# Antibody variants against a phenylalanine–tRNA ligase domain

An arginine in a target loop is the most distinctive residue of this site, contacted by both chains of the starting antibody Fv. The target is the tRNA-binding domain of the phenylalanine–tRNA ligase beta subunit from *Mesomycoplasma hyopneumoniae*. All structures and binding effects were computed, not measured.

Target sequence: LNEISGIKFGQILEIRKNPEADNLWICKVQFADKIREIQTTAKNVIENKQVLAFIPGSKSGNTTFLAKKLRGHISEGMLISAAELGFNKHLLNSELDQGVLVFDPIFDLESNPLK

Starting design: VH: EVQLVESGGGLVQPGGSLRLSCAASGFTFSDYWMNWVRQAPGKGLEWVGEINSKSRSYTTHYAESVKGRFTISRDDSKNSLYLQMNSLKTEDTAVYYCARLVKLSEDDNSEIEILDPWGQGTTVTVSS VL: DIVMTQTPLSLSVTPGQPASISCKSSQSLLLSSGNNGLNWVLQKPGQSPQRLIYEASNRVSGVPDRFSGSGSGTDFTLKISRVEAEDVGVYYCMQGLDLPTFGQGTKLEIK

Structure prediction before any mutation:
């Protein structure tokens, strides 16, 4: 299990396919400070739902997240699944095992997800 | 058994043209994105370009060193990949390999892509 | 483009001795799964490239267990615990997250 810091709530504004990839989606995600484009292969992303994300500067163990180029487009974050938070995949329901964590838009984007 | 066999290499003068073919067998060719990779004598591997499957409208991408001169095409009914090389230069001298792009696993962030298999290669020599 | 940098570019190794090859990428290859999009291929003399290691540390079926891959993020290593004559060739690292790019290659020779 990795110690995680600096992750944020975001709200998905728009989803489009990466035209240079087979299974990558580009999500326009609103965070408290700005909008970031984040790519994912997850099939369960939905416009107007909230997500958890690593953003540049977020940490997992000894690793600091940095923006990266994926199939021709920069990805400014990484959407978080239950596994990144240390949940045992074998004990999770099938909905959580099939993709990233997705929430109804009830969270304040400035709140700390780790509380 | 998955196989790729290149052909069409040979000797050509600078400014000339040559068309390479890659015959595929042992897999559903139309489902896969295909690549060309080359290797100049005594040098390392250099990606040349790719062509997507029909579901991505056969979109192509090229290395900057060949853009505008090389054209990748495919004929799914013949299980064949092609590389049309025009305006050849001496620096295009290389062994040319075709390779199948395979996606190993999806995760929440990206697809991990590999080239598997590689063909045996066909040699292009551009010399006056 | 994602730049892949290998060191050393050449190795001369006595049979039975270990060898180690480093590969660095200009961009993190780490994915949320914990996997890395880093592959190692081997080109033996007179042959086309063949796969050796995928996802940084997984041996392709049929690859001897003297080969091991390690590393994460931007820094990766291929190790051969005991070099044999059949290991001669050029080793390339390759990233599989964007359009393919290769390291410069490391030529392994028997001393």
């Amino acid at each position: 299990l990795n110690e995680i810091s600096g992750i944020k709530f975001g709200q998905i504004l728009e989803i489009r396919k990466n035209p240079e990839a087979d299974n990558l989606w580009i999500c326009k995600v609103q965070f408290a400070d700005k909008i970031r484009e984040i790519q994912t292969t997850a099939k369960n992303v939905i416009e107007n739902k909230q997500v958890l994300a690593f953003i540049p500067g977020s940490k997992s163990g000894n690793t600091t997240f940095l923006a990266k180029k994926l199939r021709g487009h920069i990805s400014e974050g990484m959407l978080i699944s239950a596994a990144e938070l240390g949940f045992n995949k074998h004990l999770l329901n099938s909905e959580l095992d099939q993709g990233v964590l997705v929430f109804d838009p009830i969270f304040d984007l400035e709140s700390n997800p780790l509380k | 058994e998955v196989q790729l066999v290149e052909s069409g290499g040979g000797l050509v003068q600078p400014g000339g043209s040559l068309r390479l073919s890659c015959a595929a067998s042992g897999f559903t060719f139309s489902d896969y994105w295909m690549n060309w990779v080359r290797q100049a004598p005594g040098k390392g591997l250099e990606w040349v370009g790719e062509i997507n499957s029909k579901s991505r409208s056969y979109t192509t991408h090229y290395a900057e060193s060949v853009k505008g001169r090389f054209t990748i095409s495919r004929d799914d009914s013949k299980n064949s990949l092609y590389l049309q090389m025009n305006s050849l230069k001496t620096e295009d001298t290389a062994v040319y390999y075709c390779a199948r792009l395979v996606k190993l696993s999806e995760d929440d962030n990206s697809e991990i892509e590999i080239l598997d298999p590689w063909g045996q290669g066909t040699t292009v020599t551009v010399s006056s | 483009d994602i730049v892949m940098t290998q060191t050393p570019l050449s190795l001369s190794v006595t049979p039975g001795q270990p060898a180690s090859i480093s590969c660095k990428s200009s961009q993190s290859l780490l994915l949320s799964s914990g996997n890395n999009g880093l592959n190692w291929v081997l080109q033996k003399p007179g042959q086309s490239p063949q796969r050796l290691i995928y996802e940084a540390s997984n041996r392709v079926s049929g690859v001897p267990d003297r080969f091991s891959g390690s590393g994460s993020g931007t820094d990766f290593t291929l190790k051969i615990s005991r070099v044999e004559a059949e290991d001669v060739g050029v080793y390339y690292c390759m990233q599989g997250l964007d359009l393919p790019t290769f390291g410069q290659g490391t030529k392994l020779e028997i001393k």

Numbering is sequential along each chain. Binder residues carry VH or VL, and residues without a chain label, including that arginine, Arg71, belong to the target. Each variant was made from and compared with the working design, the best one up to that point.

## Variant 1

The mutant VH Glu106→His was classed as affinity-reducing in the prediction and was set aside. The CDR-H3 glutamate had only grazed target Thr41, and the histidine variant could not be placed reliably. Such a marginal contact did not explain the decline.

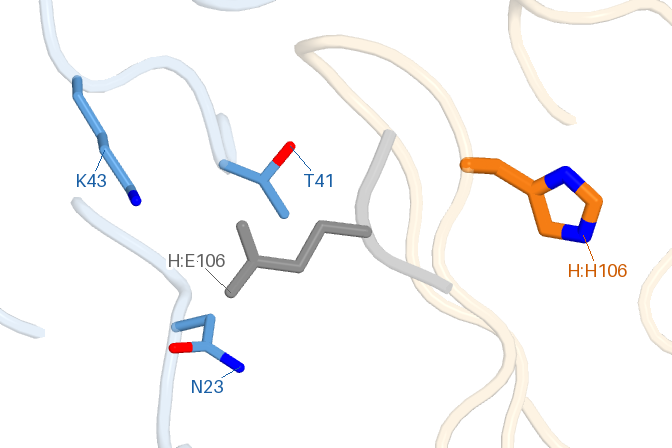
VH Glu106→His, with the old side chain in gray, the new one in orange and target Asn23, Thr41 and Lys43 in blue. Only one of the repeated predictions is pictured each time, with dashes for its possible hydrogen bonds; a bond that most other predictions lack is treated as absent in the text.

## Variant 2

We called VH Arg56→Tyr/VH Leu101→Gln/VL Asp98→Gln a predicted loser for binding and dropped it. VH Arg56 in CDR-H2 had formed a salt bridge with target Asp22, and VL Asp98 in CDR-L3 another with Lys69. Both had also hydrogen-bonded to the target backbone, while VH Leu101 had brushed Arg71. No dependable pose emerged. Removing two charge pairs was a plausible cause, although the changes were not separated.

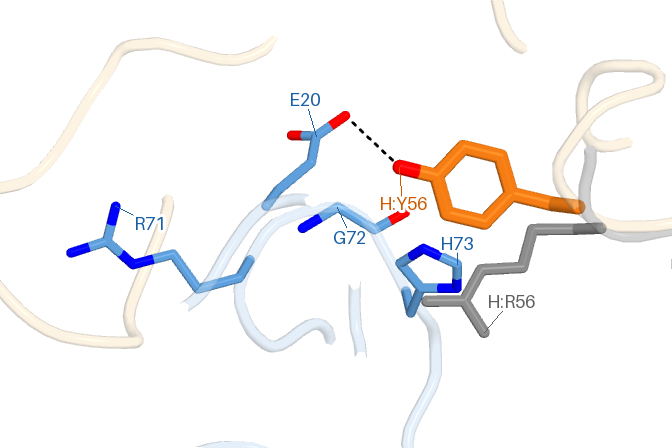
VH Arg56→Tyr with target Glu20, Arg71, Gly72 and His73, the old binder laid onto the new pose.

## Variant 3

The binder bearing VH Arg56→Phe/VH Glu106→Ser/VH Asn109→Leu was predicted to engage the target less tightly than the working design, which stood. Phenylalanine could not reproduce the arginine's polar bonds to Ala21 and Asp22. In CDR-H3, VH Asn109 had rested against Met78 and VH Glu106 had skimmed Thr41. The new binding arrangement was uncertain, so no single change could be blamed.

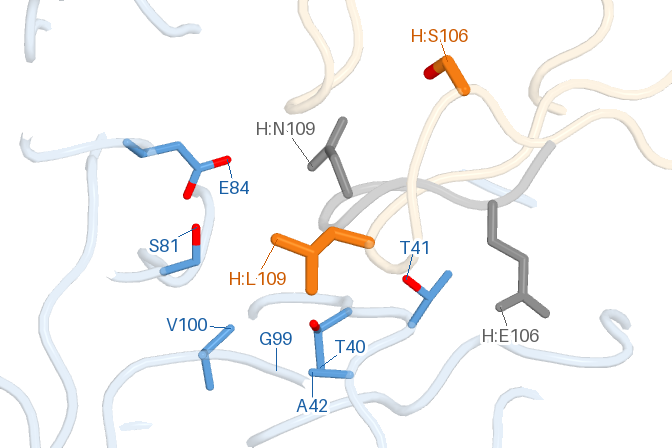
VH Asn109→Leu/VH Glu106→Ser with target Thr40, Thr41, Glu84 and Val100, the old binder laid onto the new pose.

## Variant 4

For the VH Asn52→Leu/VH Asp108→Val/VL Leu99→Tyr variant, predicted binding strength grew greatly, and it became the working design. VH Leu52 in CDR-H2 packed against target Glu20, where the asparagine had made no lasting contact. VL Tyr99 in CDR-L3 hydrogen-bonded to Glu20 and lay against Arg71 and Gly72, whereas the leucine had scarcely reached Arg71.

VH Val108 in CDR-H3 kept the aspartate's backbone bonds to Thr40 and Thr41 and its contact with Val100. A nonpolar side chain probably suited that hydrophobic neighbor better, but the gain belonged to the three changes together.

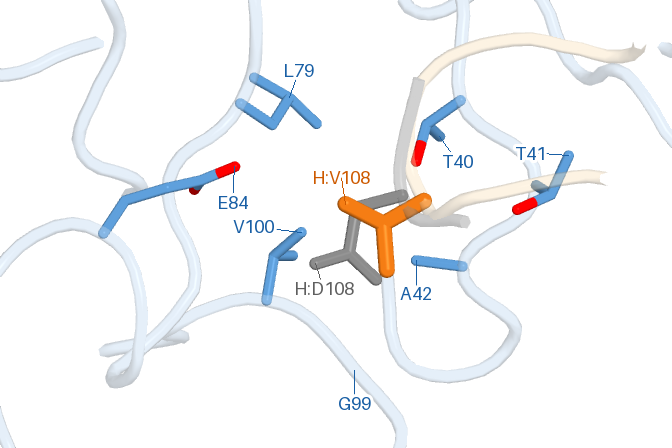
VH Asp108→Val with target Thr40, Thr41, Leu79, Glu84 and Val100.

## Variant 5

The mutant VH Arg56→Lys/VH Ser110→Gly/VL Val60→Phe was classed as affinity-enhancing in the prediction and was carried forward. The lysine preserved the hydrogen bonds to the Ala21 and Asp22 backbone and added packing against Asp22. The glycine in CDR-H3 traded the serine's packing against Leu70 for glancing contacts with Leu24, Thr41 and Leu70. Neither residue at VL position 60 in CDR-L2 engaged the target steadily. These small shifts did not clearly explain the gain.

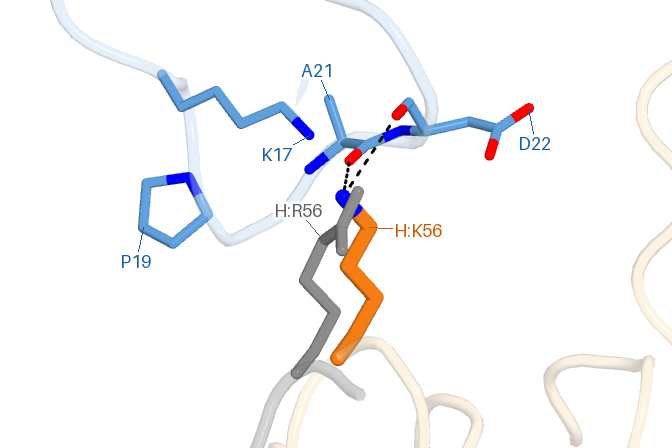
VH Arg56→Lys with target Lys17, Pro19, Ala21 and Asp22.

## Variant 6

We called VH Leu101→Glu/VH Asp107→Asn/VH Val108→Ala a predicted loser by a wide margin and discarded it. The new glutamate formed a salt bridge with Arg71, and the backbone bonds to Thr40 and Thr41 survived. However, the alanine no longer packed against Val100, and VH Lys56 lost its hold on Asp22. Lost packing may have mattered, as may a third acid beside an arginine already paired with VH Glu50 and VH Glu113.

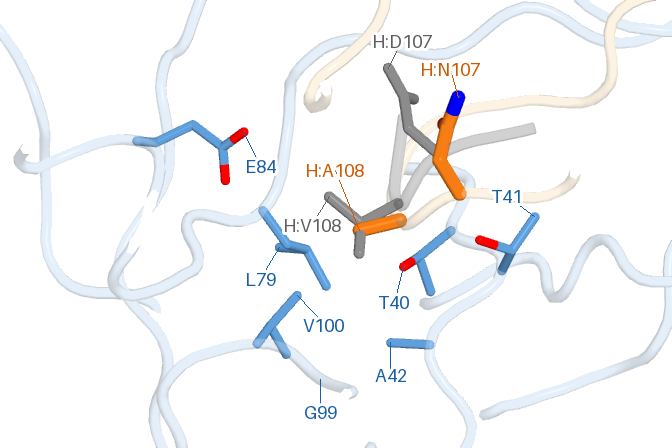
VH Val108→Ala/VH Asp107→Asn with target Thr40, Thr41, Ala42 and Val100.

## Variant 7

The binder bearing VH Glu111→Lys/VL Leu97→Trp/VL Tyr99→His was predicted to engage the target far less tightly and was not kept. VH Glu111 in CDR-H3 had hydrogen-bonded to the Asp22 and Asn23 backbone. In CDR-L3, VL Leu97 had packed against Leu70, and VL Tyr99 had spanned Glu20 and Arg71. Without a trustworthy pose, the effects of charge reversal, added bulk and the lost tyrosine could not be told apart.

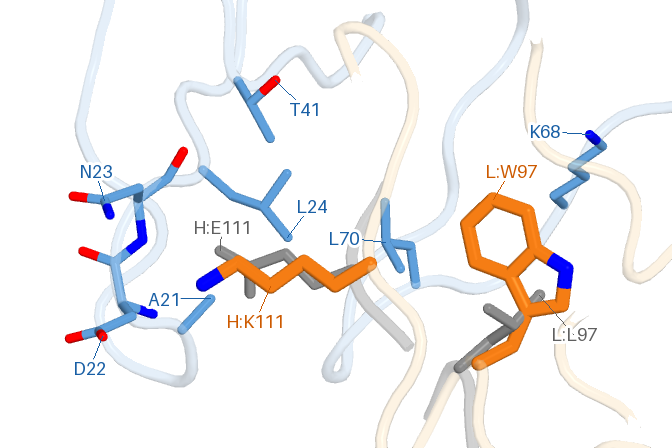
VH Glu111→Lys/VL Leu97→Trp with target Asp22, Asn23, Leu24, Lys68 and Leu70.

## Variant 8

For the VH Asp107→Tyr/VH Asn109→Phe/VL Leu97→Gln variant, predicted binding strength shrank sharply, so the working design stood. The original residues had supplied a backbone bond to Thr41, packing against Met78, and contacts with Leu70 and Arg71, respectively. Two new aromatic rings may have been hard for CDR-H3 to accommodate, but the modelled complex was too uncertain to show this.

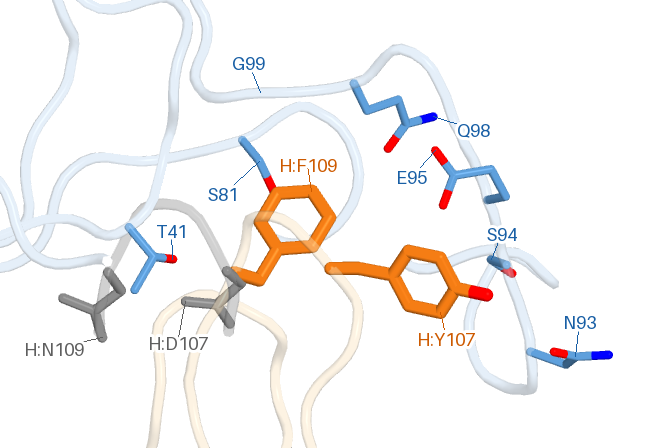
VH Asn109→Phe/VH Asp107→Tyr with target Thr41, Ser81, Glu95 and Gln98, the old binder laid onto the new pose.

## Variant 9

The mutant VL Tyr99→Ser was classed as affinity-reducing in the prediction and was dropped. Serine lost the hydrogen bond to Glu20 and the packing against Arg71 and Gly72, leaving only a faint touch on Arg71. VH Leu52 also lost its contact with Glu20. This single change suggested that a hydroxyl was not enough without the reach and surface of the ring.

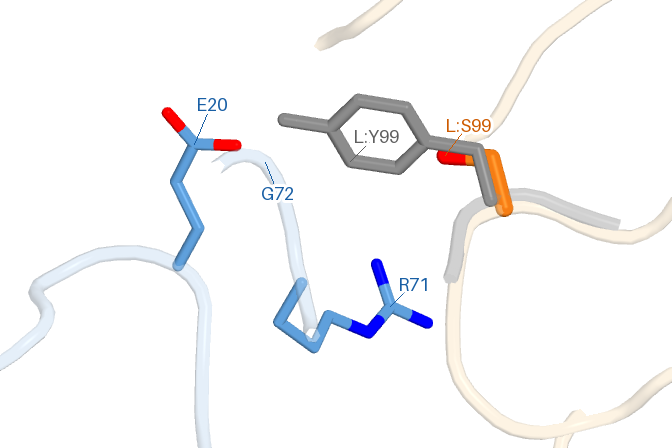
VL Tyr99→Ser with target Glu20, Arg71 and Gly72.

## Variant 10

We called VH Glu106→Asp/VH Val108→Asp/VL Ser32→Gly a predicted loser for binding and set it aside. The shorter VH Asp106 still bonded to Asn23 but no longer packed against Thr41. VH Asp108 retained the backbone bonds, yet gave up Val100 and brought a negative charge near Glu84. The glycine in CDR-L1 lost the serine's hydrogen bond to Glu84 and most of its contact with Met78. Repulsion and lost contacts could both have contributed.

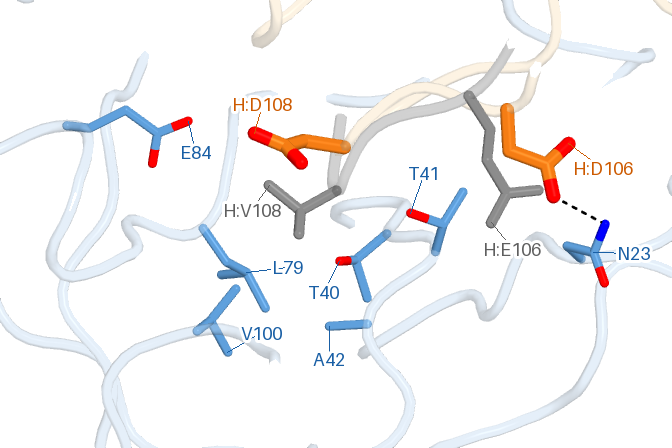
VH Val108→Asp/VH Glu106→Asp with target Asn23, Thr41, Glu84 and Val100.

## Variant 11

The binder bearing VH Asp107→Tyr was predicted to engage the target about as tightly as the working design, which was retained. Both residues bonded to Thr41 through their own backbone, which probably explained why such different side chains were tolerated. This tyrosine alone was therefore unlikely to account for variant 8.

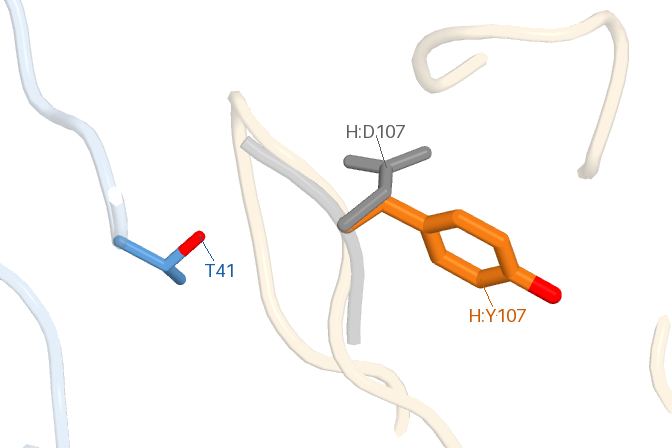
VH Asp107→Tyr with target Thr41.

## Variant 12

For the VH Glu113→Tyr variant, predicted binding strength grew, and the change joined the working design. The CDR-H3 glutamate had formed a salt bridge with Arg71. Tyrosine instead packed against that arginine and hydrogen-bonded to the Asp22 backbone, while VH Trp33 gained contact with Glu20. With VH Glu50 still supplying a countercharge, a residue linking both target loops was apparently worth more than a second salt bridge.

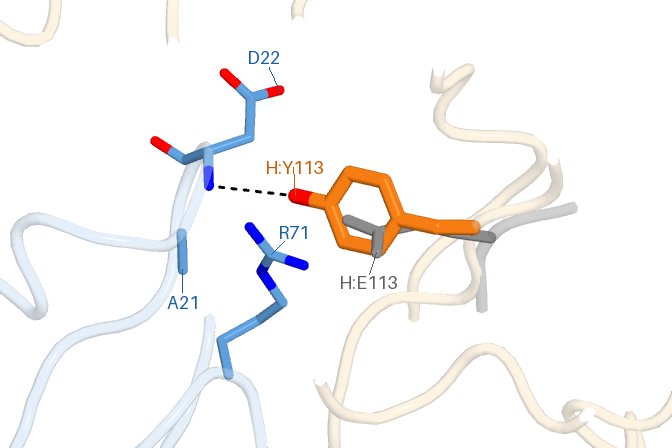
VH Glu113→Tyr with target Ala21, Asp22 and Arg71.

## Variant 13

The mutant VH Glu50→Gln/VH Asp107→Thr/VL Leu97→Ala was classed as roughly affinity-neutral in the prediction and was not adopted. The glutamine in CDR-H2 replaced the salt bridge to Arg71 with a hydrogen bond, and the threonine kept the backbone bond to Thr41. The alanine lost packing against Leu70 but retained its backbone bond to Arg71. The surviving hydrogen bonds may have been sufficient, though opposing effects could also have cancelled.

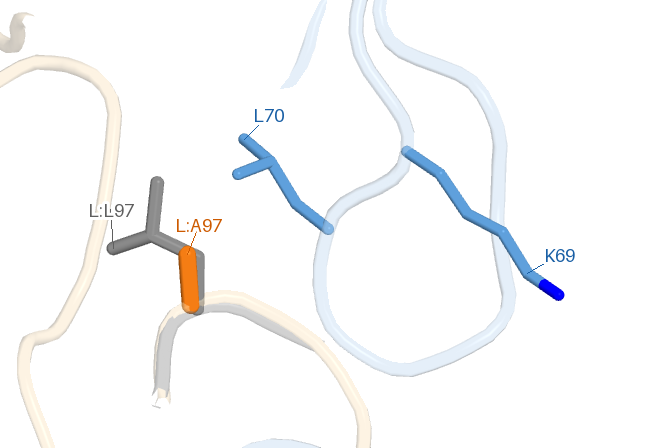
VL Leu97→Ala with target Lys69 and Leu70.

## Variant 14

We called VH Glu111→Arg a heavy loser for predicted binding and rejected it. The glutamate had hydrogen-bonded to the backbone of Asp22, Asn23 and Leu24, despite lying near the negative charge of Asp22. Arginine formed a salt bridge with Asp22 but lost the bonds to Asn23 and Leu24. A carboxylate can accept hydrogen bonds from backbone NH groups, which an arginine side chain cannot, and that fit seemed to outweigh charge pairing.

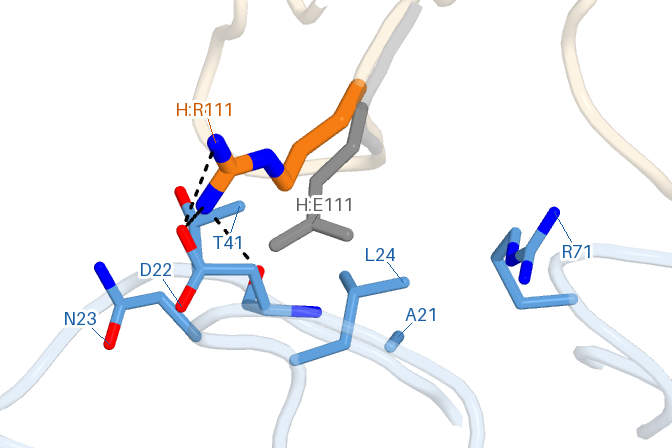
VH Glu111→Arg with target Asp22, Asn23, Leu24 and Thr41.

## Variant 15

The binder bearing VL Leu97→Glu was predicted to engage the target about as tightly as the working design, so the leucine stayed. Glutamate preserved the packing against Leu70 and the backbone bond to Arg71, and added a salt bridge with Lys68. Losses elsewhere, including the salt bridge between VL Asp1 and Lys69, may have offset that addition.

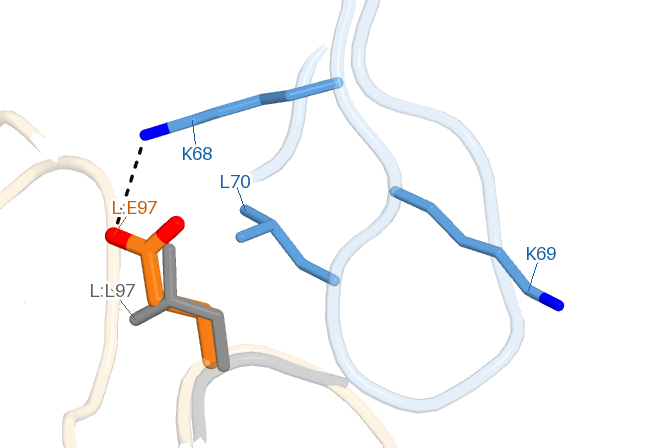
VL Leu97→Glu with target Lys68, Lys69 and Leu70.

## Variant 16

For the VH Glu111→Asp/VL Asp98→Asn/VL Tyr99→Pro variant, predicted binding strength shrank greatly, and the changes were discarded. The aspartate bonded to Asn23 but lost the glutamate's bonds to the loop backbone while remaining near Asp22, suggesting that length mattered as well as charge. The asparagine gave up the salt bridge with Lys69. The proline still contacted Arg71 but lost Glu20 and Gly72. Any of these losses could have contributed.

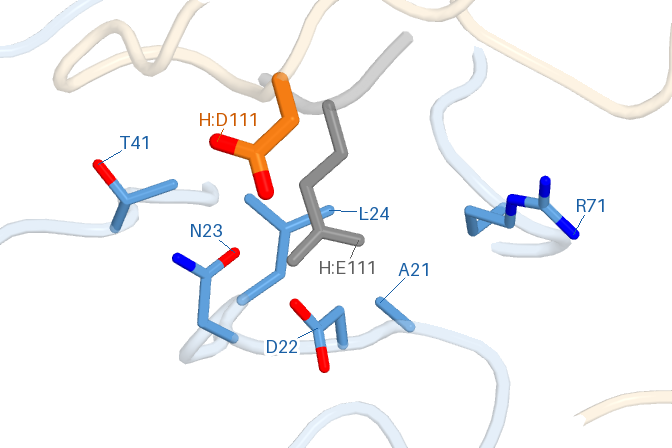
VH Glu111→Asp with target Asp22, Asn23, Leu24 and Arg71.

## Variant 17

The mutant VH Trp33→Phe/VH Leu104→Ile/VH Val108→Ile was classed as roughly affinity-neutral in the prediction and was not carried forward. The CDR-H1 tryptophan had packed against Glu20, Ala21, Asp22 and Arg71, whereas phenylalanine made only light contacts. VH position 104 had no steady partner before or after. VH Ile108 kept the backbone bonds and packed against Ala42 and Gly99 instead of Val100, possibly compensating for the smaller ring.

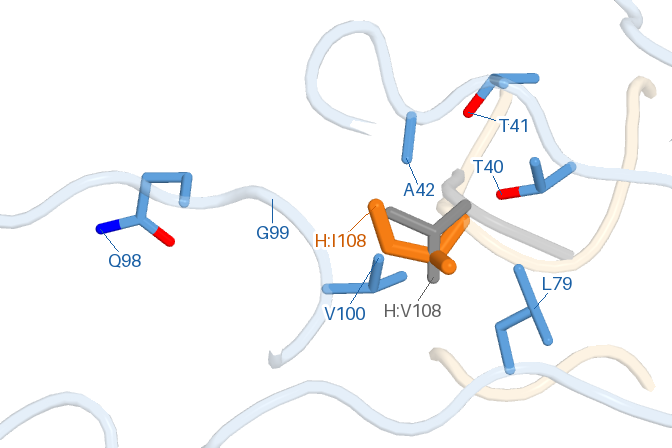
VH Val108→Ile with target Thr40, Thr41, Ala42, Gly99 and Val100.

## The final design and what this target wants

Variant 12 was the best overall, with far stronger predicted binding than the start and a confidently modelled interface. It carried VH Asn52→Leu/Arg56→Lys/Asp108→Val/Ser110→Gly/Glu113→Tyr and VL Val60→Phe/Leu99→Tyr.

Final design: VH: EVQLVESGGGLVQPGGSLRLSCAASGFTFSDYWMNWVRQAPGKGLEWVGEILSKSKSYTTHYAESVKGRFTISRDDSKNSLYLQMNSLKTEDTAVYYCARLVKLSEDVNGEIYILDPWGQGTTVTVSS VL: DIVMTQTPLSLSVTPGQPASISCKSSQSLLLSSGNNGLNWVLQKPGQSPQRLIYEASNRFSGVPDRFSGSGSGTDFTLKISRVEAEDVGVYYCMQGLDYPTFGQGTKLEIK

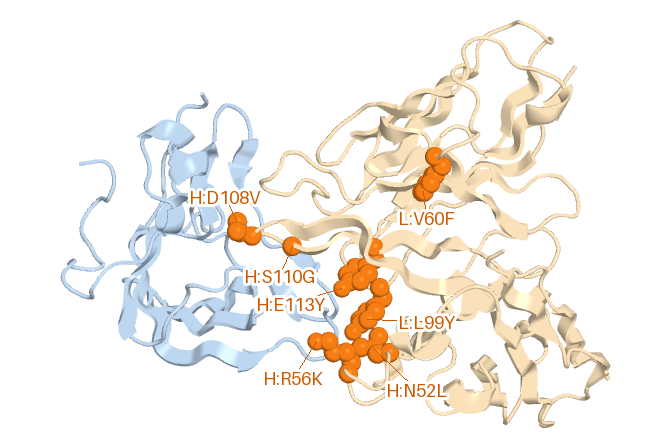
The whole final complex, with the target in pale blue, the binder in pale orange and the side chains that differ from the start as orange spheres.

The predictions favor a binder that ties the target's Glu20–Leu24 loop to its Lys68–Gly72 loop. Single changes gave the clearest support to tyrosines at VH 113 and VL 99, each packing against Arg71 while hydrogen-bonding to the other loop, and to glutamate at VH 111, bonded to the Asp22–Leu24 backbone. Combined changes pointed less firmly to a branched nonpolar residue at VH 108, leucine at VH 52, lysine at VH 56 and aspartate at VL 98. VH 107 and VL 97 bonded through their backbones and tolerated several side chains.

The predictions disfavor arginine at VH 111, serine at VL 99 and histidine at VH 106. More tentatively, they argue against an acid at VH 108 near Glu84, or against shortening VH Glu111. Above all, they favor preserving backbone hydrogen bonds and close packing over trading either for a new salt bridge.